The binder covers a patch of helices, loops and strands on a GNAT-family N-acetylglutamate synthase from Stappiaceae, where hydrophobic side chains lie among polar and charged ones.

The target, possibly one domain of the enzyme: MDLRRAVITDAQAIADLARDAYEHYIPVIKAVPQPMQADYAELIAADEVWLSGPSDQPDASLVLRLQPDHLLLWSIAVAPHRQGSGLGNHLLDFCFQRARDHQKPELRLFTNALMTSNQLWYQRRGFRETRREQIGDKLAVHMSAPVPEA

The starting binder, a nanobody: QVQLVETGGGLVQPGGSLRLSCTASGFPISRHPMYWVRQAPGKGLEWLSEIAKVLDRTSYADSVKGRFTISRDNAKNTLYLQMNSLQPDDTAVYFCAKARYGYMISLSDLAYWGQGTQVTVSS

This is the structural model for those sequences.
Amino acid sequence: MDLRRAVITDAQAIADLARDAYEHYIPVIKAVPQPMQADYAELIAADEVWLSGPSDQPDASLVLRLQPDHLLLWSIAVAPHRQGSGLGNHLLDFCFQRARDHQKPELRLFTNALMTSNQLWYQRRGFRETRREQIGDKLAVHMSAPVPEA
Amino acid sequence: QVQLVETGGGLVQPGGSLRLSCTASGFPISRHPMYWVRQAPGKGLEWLSEIAKVLDRTSYADSVKGRFTISRDNAKNTLYLQMNSLQPDDTAVYFCAKARYGYMISLSDLAYWGQGTQVTVSS
Repeated sequence: MDLRRAVITDAQAIADLARDAYEHYIPVIKAVPQPMQADYAELIAADEVWLSGPSDQPDASLVLRLQPDHLLLWSIAVAPHRQGSGLGNHLLDFCFQRARDHQKPELRLFTNALMTSNQLWYQRRGFRETRREQIGDKLAVHMSAPVPEA
Repeated sequence: QVQLVETGGGLVQPGGSLRLSCTASGFPISRHPMYWVRQAPGKGLEWLSEIAKVLDRTSYADSVKGRFTISRDNAKNTLYLQMNSLQPDDTAVYFCAKARYGYMISLSDLAYWGQGTQVTVSS
């Protein structure tokens, strides 16, 4: 399983992946998850966007945003038929490696407070909750993990 | 070039209604989440409402839930805010907005704005 940098022509396939991976959360959080709302062409132009699998049907994607003192995991998506296969853990290992490659001491993310299984998964991977933020009708849980030096 | 133009503001008595319009050019509103925000005199920006690009799902700030309705007409490239049961605290300049990367995480992500339309609720 190899991740590759996305190009503009990948934008629709990544958007379709995000829809497939996140649409079941709509009734859970009573809102549309951010990965389903994003403009992937703009993200590909501005951020590190990675995907794996076939170009027309990728099985995973990441959006990573470089910040002065941390790497932000903005979005992670795994195709439904690949969920539970260990692919998510591999993607997170990749995020830690990208943070090391950029010499960032910290990897941060945020997730909806009602996505409790995701929070538990991140906690098992060394993330700790740092704050909560109310943005409209959504409650975001911010989490952070230290990045070990290689 | 992205442009947003709000209309429909005015003076209204408490309990009254107004419908605001926001005509967009330079992008199709059907492909982006769209937002209404307001700024009351001497106050910061307040997010009011979002219409998602997926299924036109709507959401509202608690201060306006049940009184305001966001909608859009994709053929006219126009966003609407129907405001009912207006109170003096609703007096503000109202803006429609579009986020930088297509989605708002914080108000600072709202990169494209109209000039705003004034709503005044007064006896």

Numbering is sequential along each chain, not by an antibody scheme; CDR1 to CDR3 are the nanobody's binding loops. All structures and outcomes here are computed, and none is measured.

What happens when two CDR3 residues change together, tyrosine 101 to glutamine and isoleucine 105 to glutamine? Tyr101 rests against the target's Glu42, Leu43, Ala46 and Arg65 and shares a backbone hydrogen bond with Asp39, while Ile105 touches target Trp74 and Phe110. Predicted binding is greatly reduced, and no reliable pose emerges. Lost hydrophobic packing is a likely cause, but neither swap can be blamed alone.

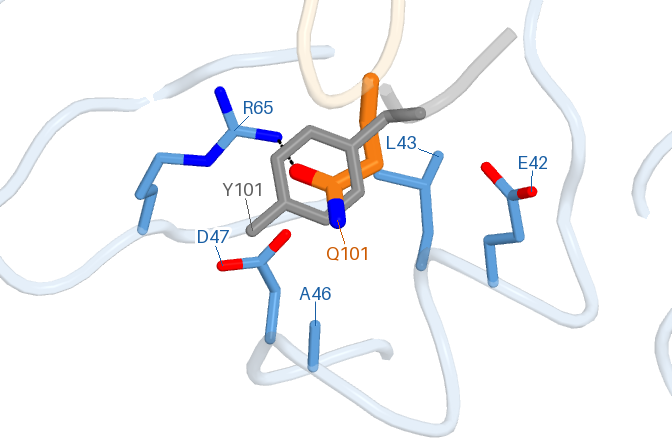
Tyrosine 101 (gray) to glutamine (orange), with target Glu42, Leu43, Ala46 and Arg65 in blue. The close-ups each come from a single predicted structure, whose polar contacts are dashed; the text counts only contacts that most of the models share.

How does proline 33 to glutamine fare alongside tyrosine 101 to methionine? The binder's Pro33, in CDR1, leans on target Gln37. This pair is predicted to weaken binding, and the binder's placement becomes uncertain. Either ring may be missed.

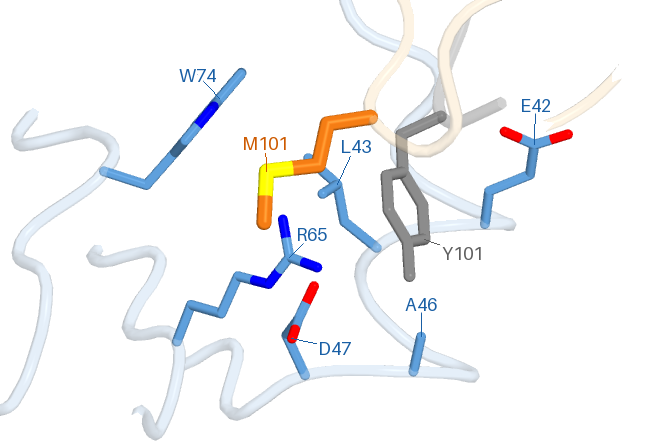
Tyrosine 101 to methionine, near target Glu42, Leu43, Ala46 and Arg65.

What does glutamate 50 to tyrosine do in CDR2? Glu50 hydrogen-bonds to target Gln37 and forms a salt bridge with Lys138. The modelled interaction gets much weaker, leaving no dependable pose. A bulky, neutral ring probably cannot replace the charge pairing.

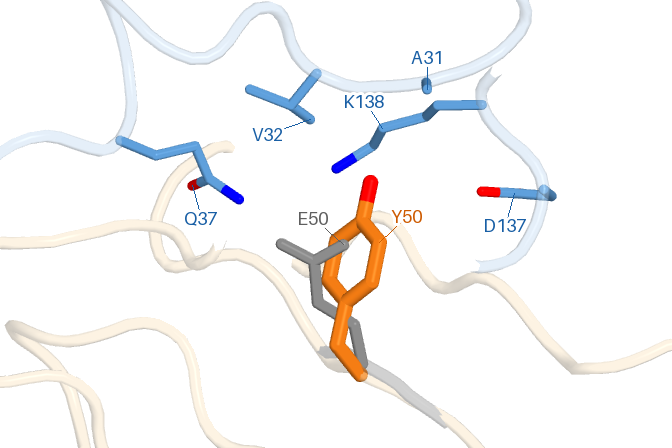
Glutamate 50 to tyrosine, laid onto the earlier pose beside target Gln37 and Lys138.

What follows from serine 30 to glycine with valine 54 to tyrosine? Ser30 in CDR1 has no lasting target contact, while Val54 in CDR2 touches target Val32 and Met36. The modelled interface improves, and both swaps are carried forward. Tyr54 keeps those partners, reaches target Arg19 and Ile26, and hydrogen-bonds to Glu23, whereas Gly30 adds no steady contact. This suggests a role for the tyrosine, although the swaps are not tested separately.

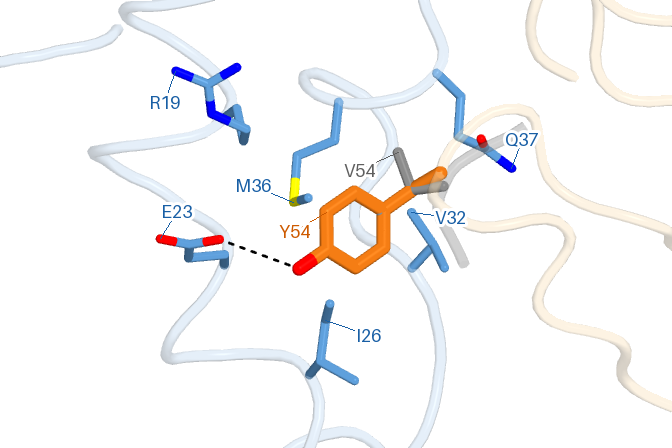
Valine 54 to tyrosine, among target Arg19, Glu23, Ile26, Val32 and Met36.

How does lysine 53 to asparagine compare with this new design? In CDR2, Lys53 lies against target Gln37, forms a backbone hydrogen bond with it, and also bonds to the backbone of Ala38. Predicted binding is reduced. Asn53 only grazes target Met36 and Gln37, so it may be too short to hold this loop.

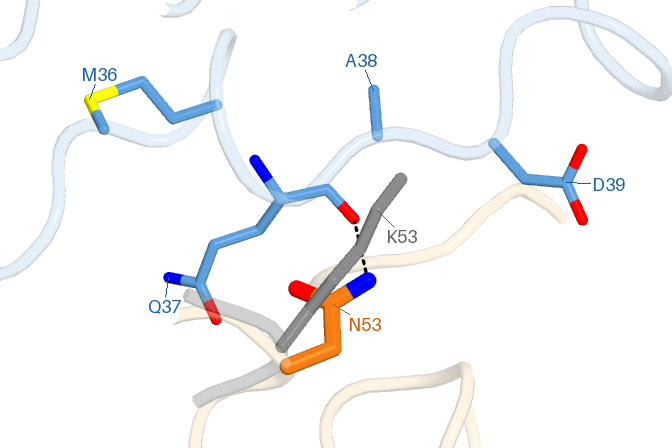
Lysine 53 to asparagine, beside target Met36, Gln37 and Ala38.

What about tyrosine 54 to tryptophan, where the ring spans target Arg19, Ile26, Val32 and Met36? The predicted effect is strongly negative, and the mutant cannot be placed with confidence. Tryptophan may be too large for the site, and it lacks the hydroxyl suited to target Glu23.

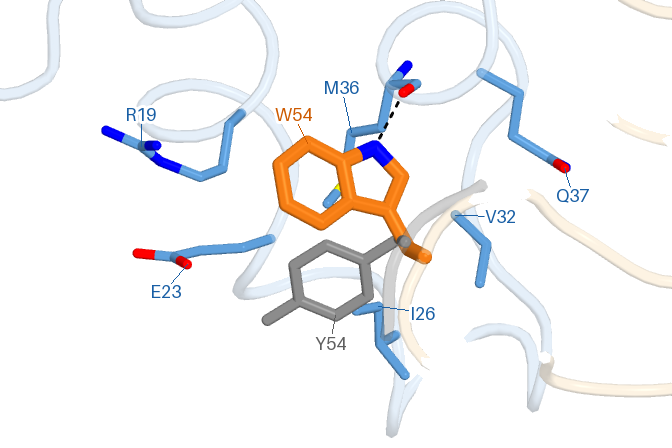
Tyrosine 54 to tryptophan, with target Arg19, Glu23, Ile26 and Met36.

How does CDR3 respond to tyrosine 103 to tryptophan? In the best design so far, Tyr103 sits against target Gln34 and Gln37. The modelled interface deteriorates. Trp103 keeps both partners and adds target Trp74, but the binder's Arg57 loses its hold on target Lys30 and Ala31. Accommodating the larger ring may cost contacts elsewhere.

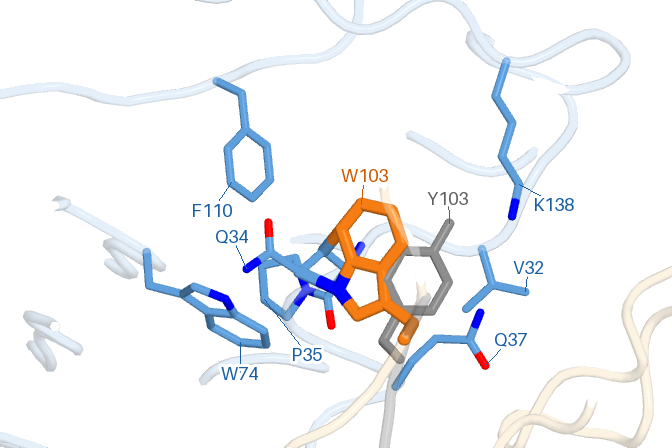
Tyrosine 103 to tryptophan, near target Gln34, Gln37 and Trp74.

And tyrosine 103 to histidine, against the same target glutamines? This swap is predicted to weaken binding greatly. His103 retains both and touches the target's Pro33, and binder Lys65 gains a salt bridge to target Asp137, while Arg57 suffers the same losses as before. These contacts do not explain so large a drop.

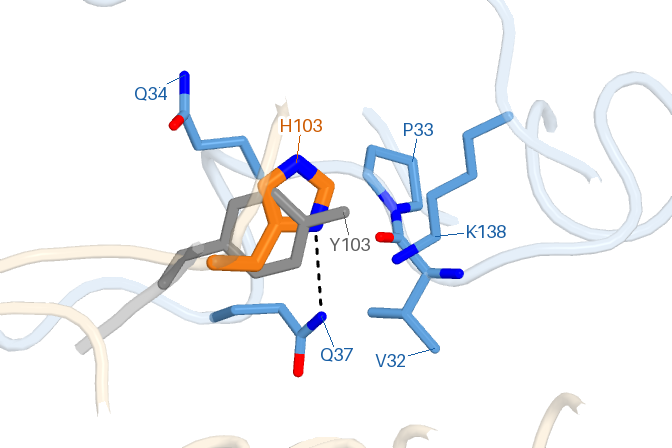
Tyrosine 103 to histidine, near target Pro33, Gln34 and Gln37.

What comes of methionine 104 to histidine, where CDR3 meets target Ile135? Predicted binding is essentially unchanged, and methionine stays. His104 also touches Ile135, suggesting that this contact accepts differing chemistry.

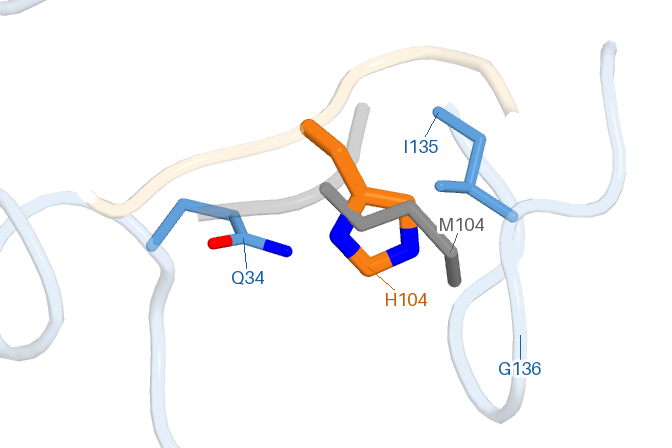
Methionine 104 to histidine, beside target Gln34, Ile135 and Gly136.

What is the effect of tyrosine 54 to serine, at the position that bonds to target Glu23 and covers its neighbors? The modelled interaction gets far weaker, with no trustworthy pose. Serine has a hydroxyl too, but presumably lacks the ring's reach and packing surface.

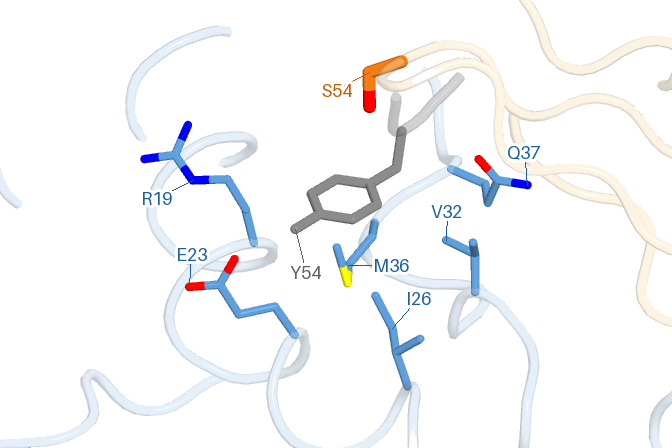
Tyrosine 54 to serine, laid onto the earlier pose near target Glu23, Ile26 and Met36.

How does tyrosine 101 to phenylalanine fare against target Glu42, Leu43, Ala46 and Arg65? Predicted binding is improved, making this mutant the best design so far. Phe101 preserves that packing and the backbone bond to target Asp39, while binder Tyr103 gives up target Gln37 and hydrogen-bonds to Arg65. The ring appears sufficient, and removing its hydroxyl may free Arg65 for a new partner.

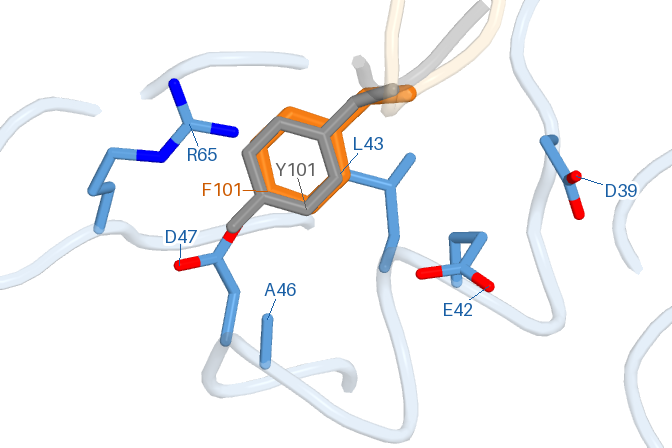
Tyrosine 101 to phenylalanine, with target Asp39, Glu42, Leu43, Ala46 and Arg65.

What does tyrosine 35 to serine do, at a CDR1 position with no persistent target contact? The predicted effect is positive, and the swap is kept. Ser35 has no steady partner either, but the binder's Trp47 and Leu107 now touch target Ile135, and Trp47 leaves target Asp137. The benefit is probably indirect, with a smaller residue letting its neighbors settle.

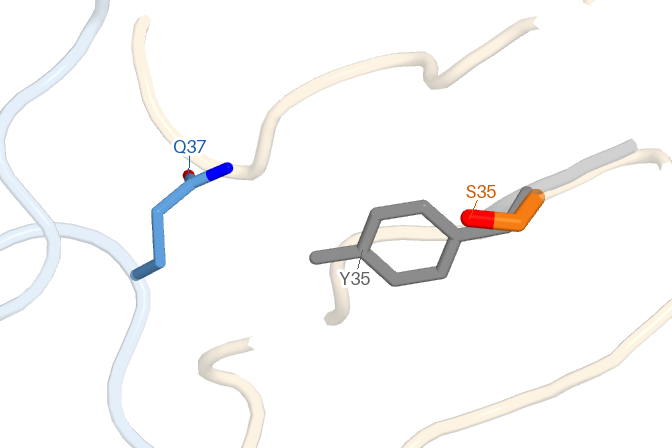
Tyrosine 35 to serine, shown with target Gln37.

What if arginine 100 to lysine is combined with methionine 104 to leucine in CDR3? Arg100 forms a salt bridge with target Glu42; Met104 touches target Ile135 and makes a backbone hydrogen bond to Gln34. Predicted binding stays about the same, and neither swap is kept. The replacements preserve these contacts, plausibly because charge and hydrophobicity are conserved, though binder Leu107 loses Ile135.

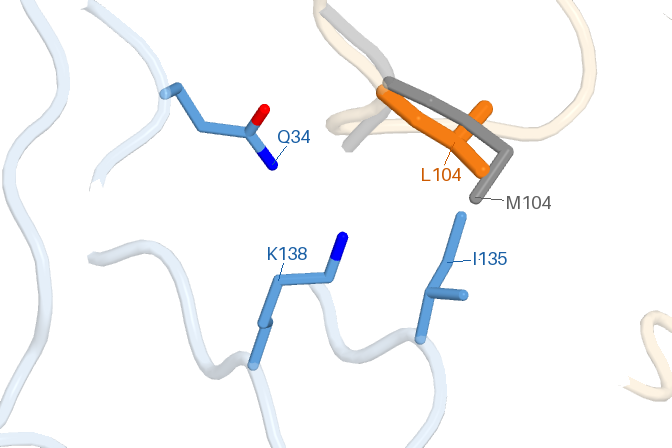
Methionine 104 to leucine, near target Gln34, Ile135 and Lys138.

How about glycine 102 to valine, where CDR3 brushes target Gln37, Ala38 and Asp39? The modelled interface deteriorates sharply, and no pose is convincing. There may be no room for a branched side chain, or the loop may need glycine's backbone freedom.

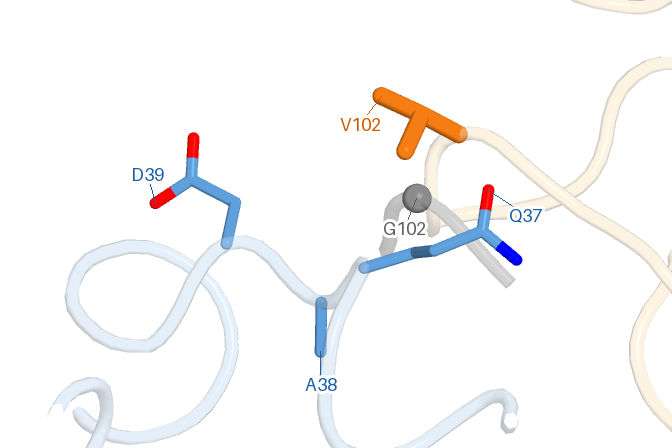
Glycine 102 to valine, beside target Gln37, Ala38 and Asp39.

What results from tyrosine 54 to glutamate, given the ring's contacts with target Arg19, Glu23 and their hydrophobic neighbors? Predicted binding is much reduced. The binder shifts, Glu54 finds no stable partner, and binder Pro33 and Glu50 let go of target Gln37. Lost packing and repulsion from Glu23 could both contribute.

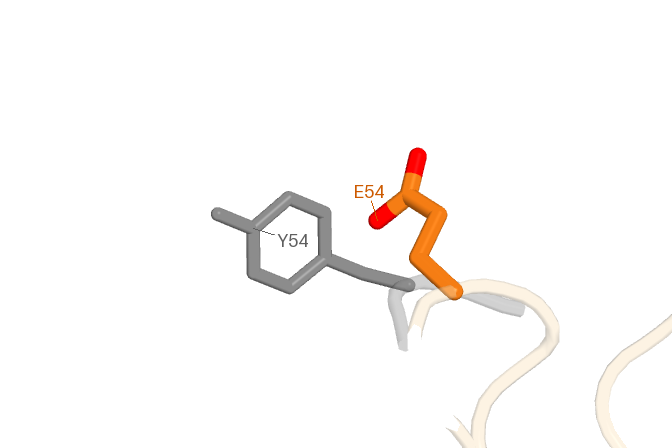
Tyrosine 54 to glutamate, with the earlier binder laid onto the mutant's pose.

What happens with arginine 100 to asparagine, at the salt bridge to target Glu42? The predicted effect is large and negative. Asn100 makes no lasting contact, although binder His32 now touches target Asp39. Since the lysine-containing mutant is tolerated, positive charge and reach probably matter here.

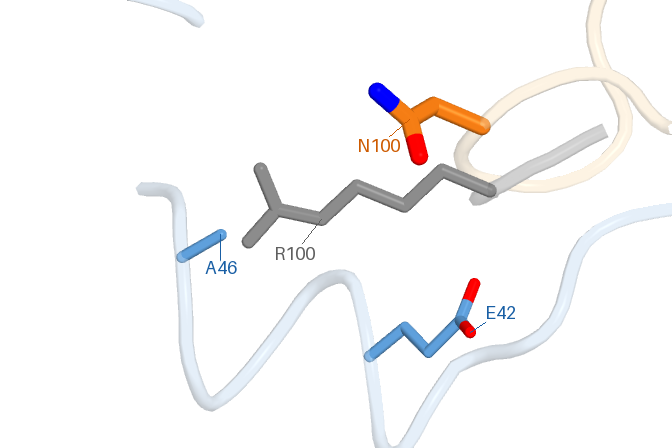
Arginine 100 to asparagine, with target Glu42 and Ala46.

The best design overall combines serine 30 to glycine, tyrosine 35 to serine, valine 54 to tyrosine and tyrosine 101 to phenylalanine. Its predicted binding is far better than that of the start, and its interface is modelled with confidence.

Its sequence: QVQLVETGGGLVQPGGSLRLSCTASGFPIGRHPMSWVRQAPGKGLEWLSEIAKYLDRTSYADSVKGRFTISRDNAKNTLYLQMNSLQPDDTAVYFCAKARFGYMISLSDLAYWGQGTQVTVSS

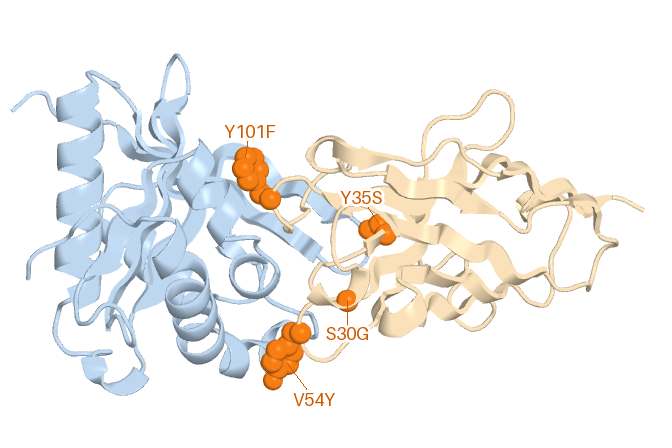
The final complex, with the target pale blue, the binder pale orange and the changed side chains as orange spheres.

Against this target, the predictions favor a binder with tyrosine at 54, covering a hydrophobic patch while bonding to target Glu23, and phenylalanine at 101, against target Leu43 and Ala46. They also favor matched charges: Glu50 opposite target Lys138, and a long, positive side chain at 100 opposite target Glu42. The binder's Lys53, Gly102 and Tyr103 are best retained along the target stretch from Gln34 to Asp39. Serine is preferred to tyrosine at 35, while 104 tolerates some variety. The predictions argue against breaking either salt bridge, adding bulk at 102, shortening 53, putting serine or glutamate at 54, or treating aromatic rings as interchangeable at 54 and 103.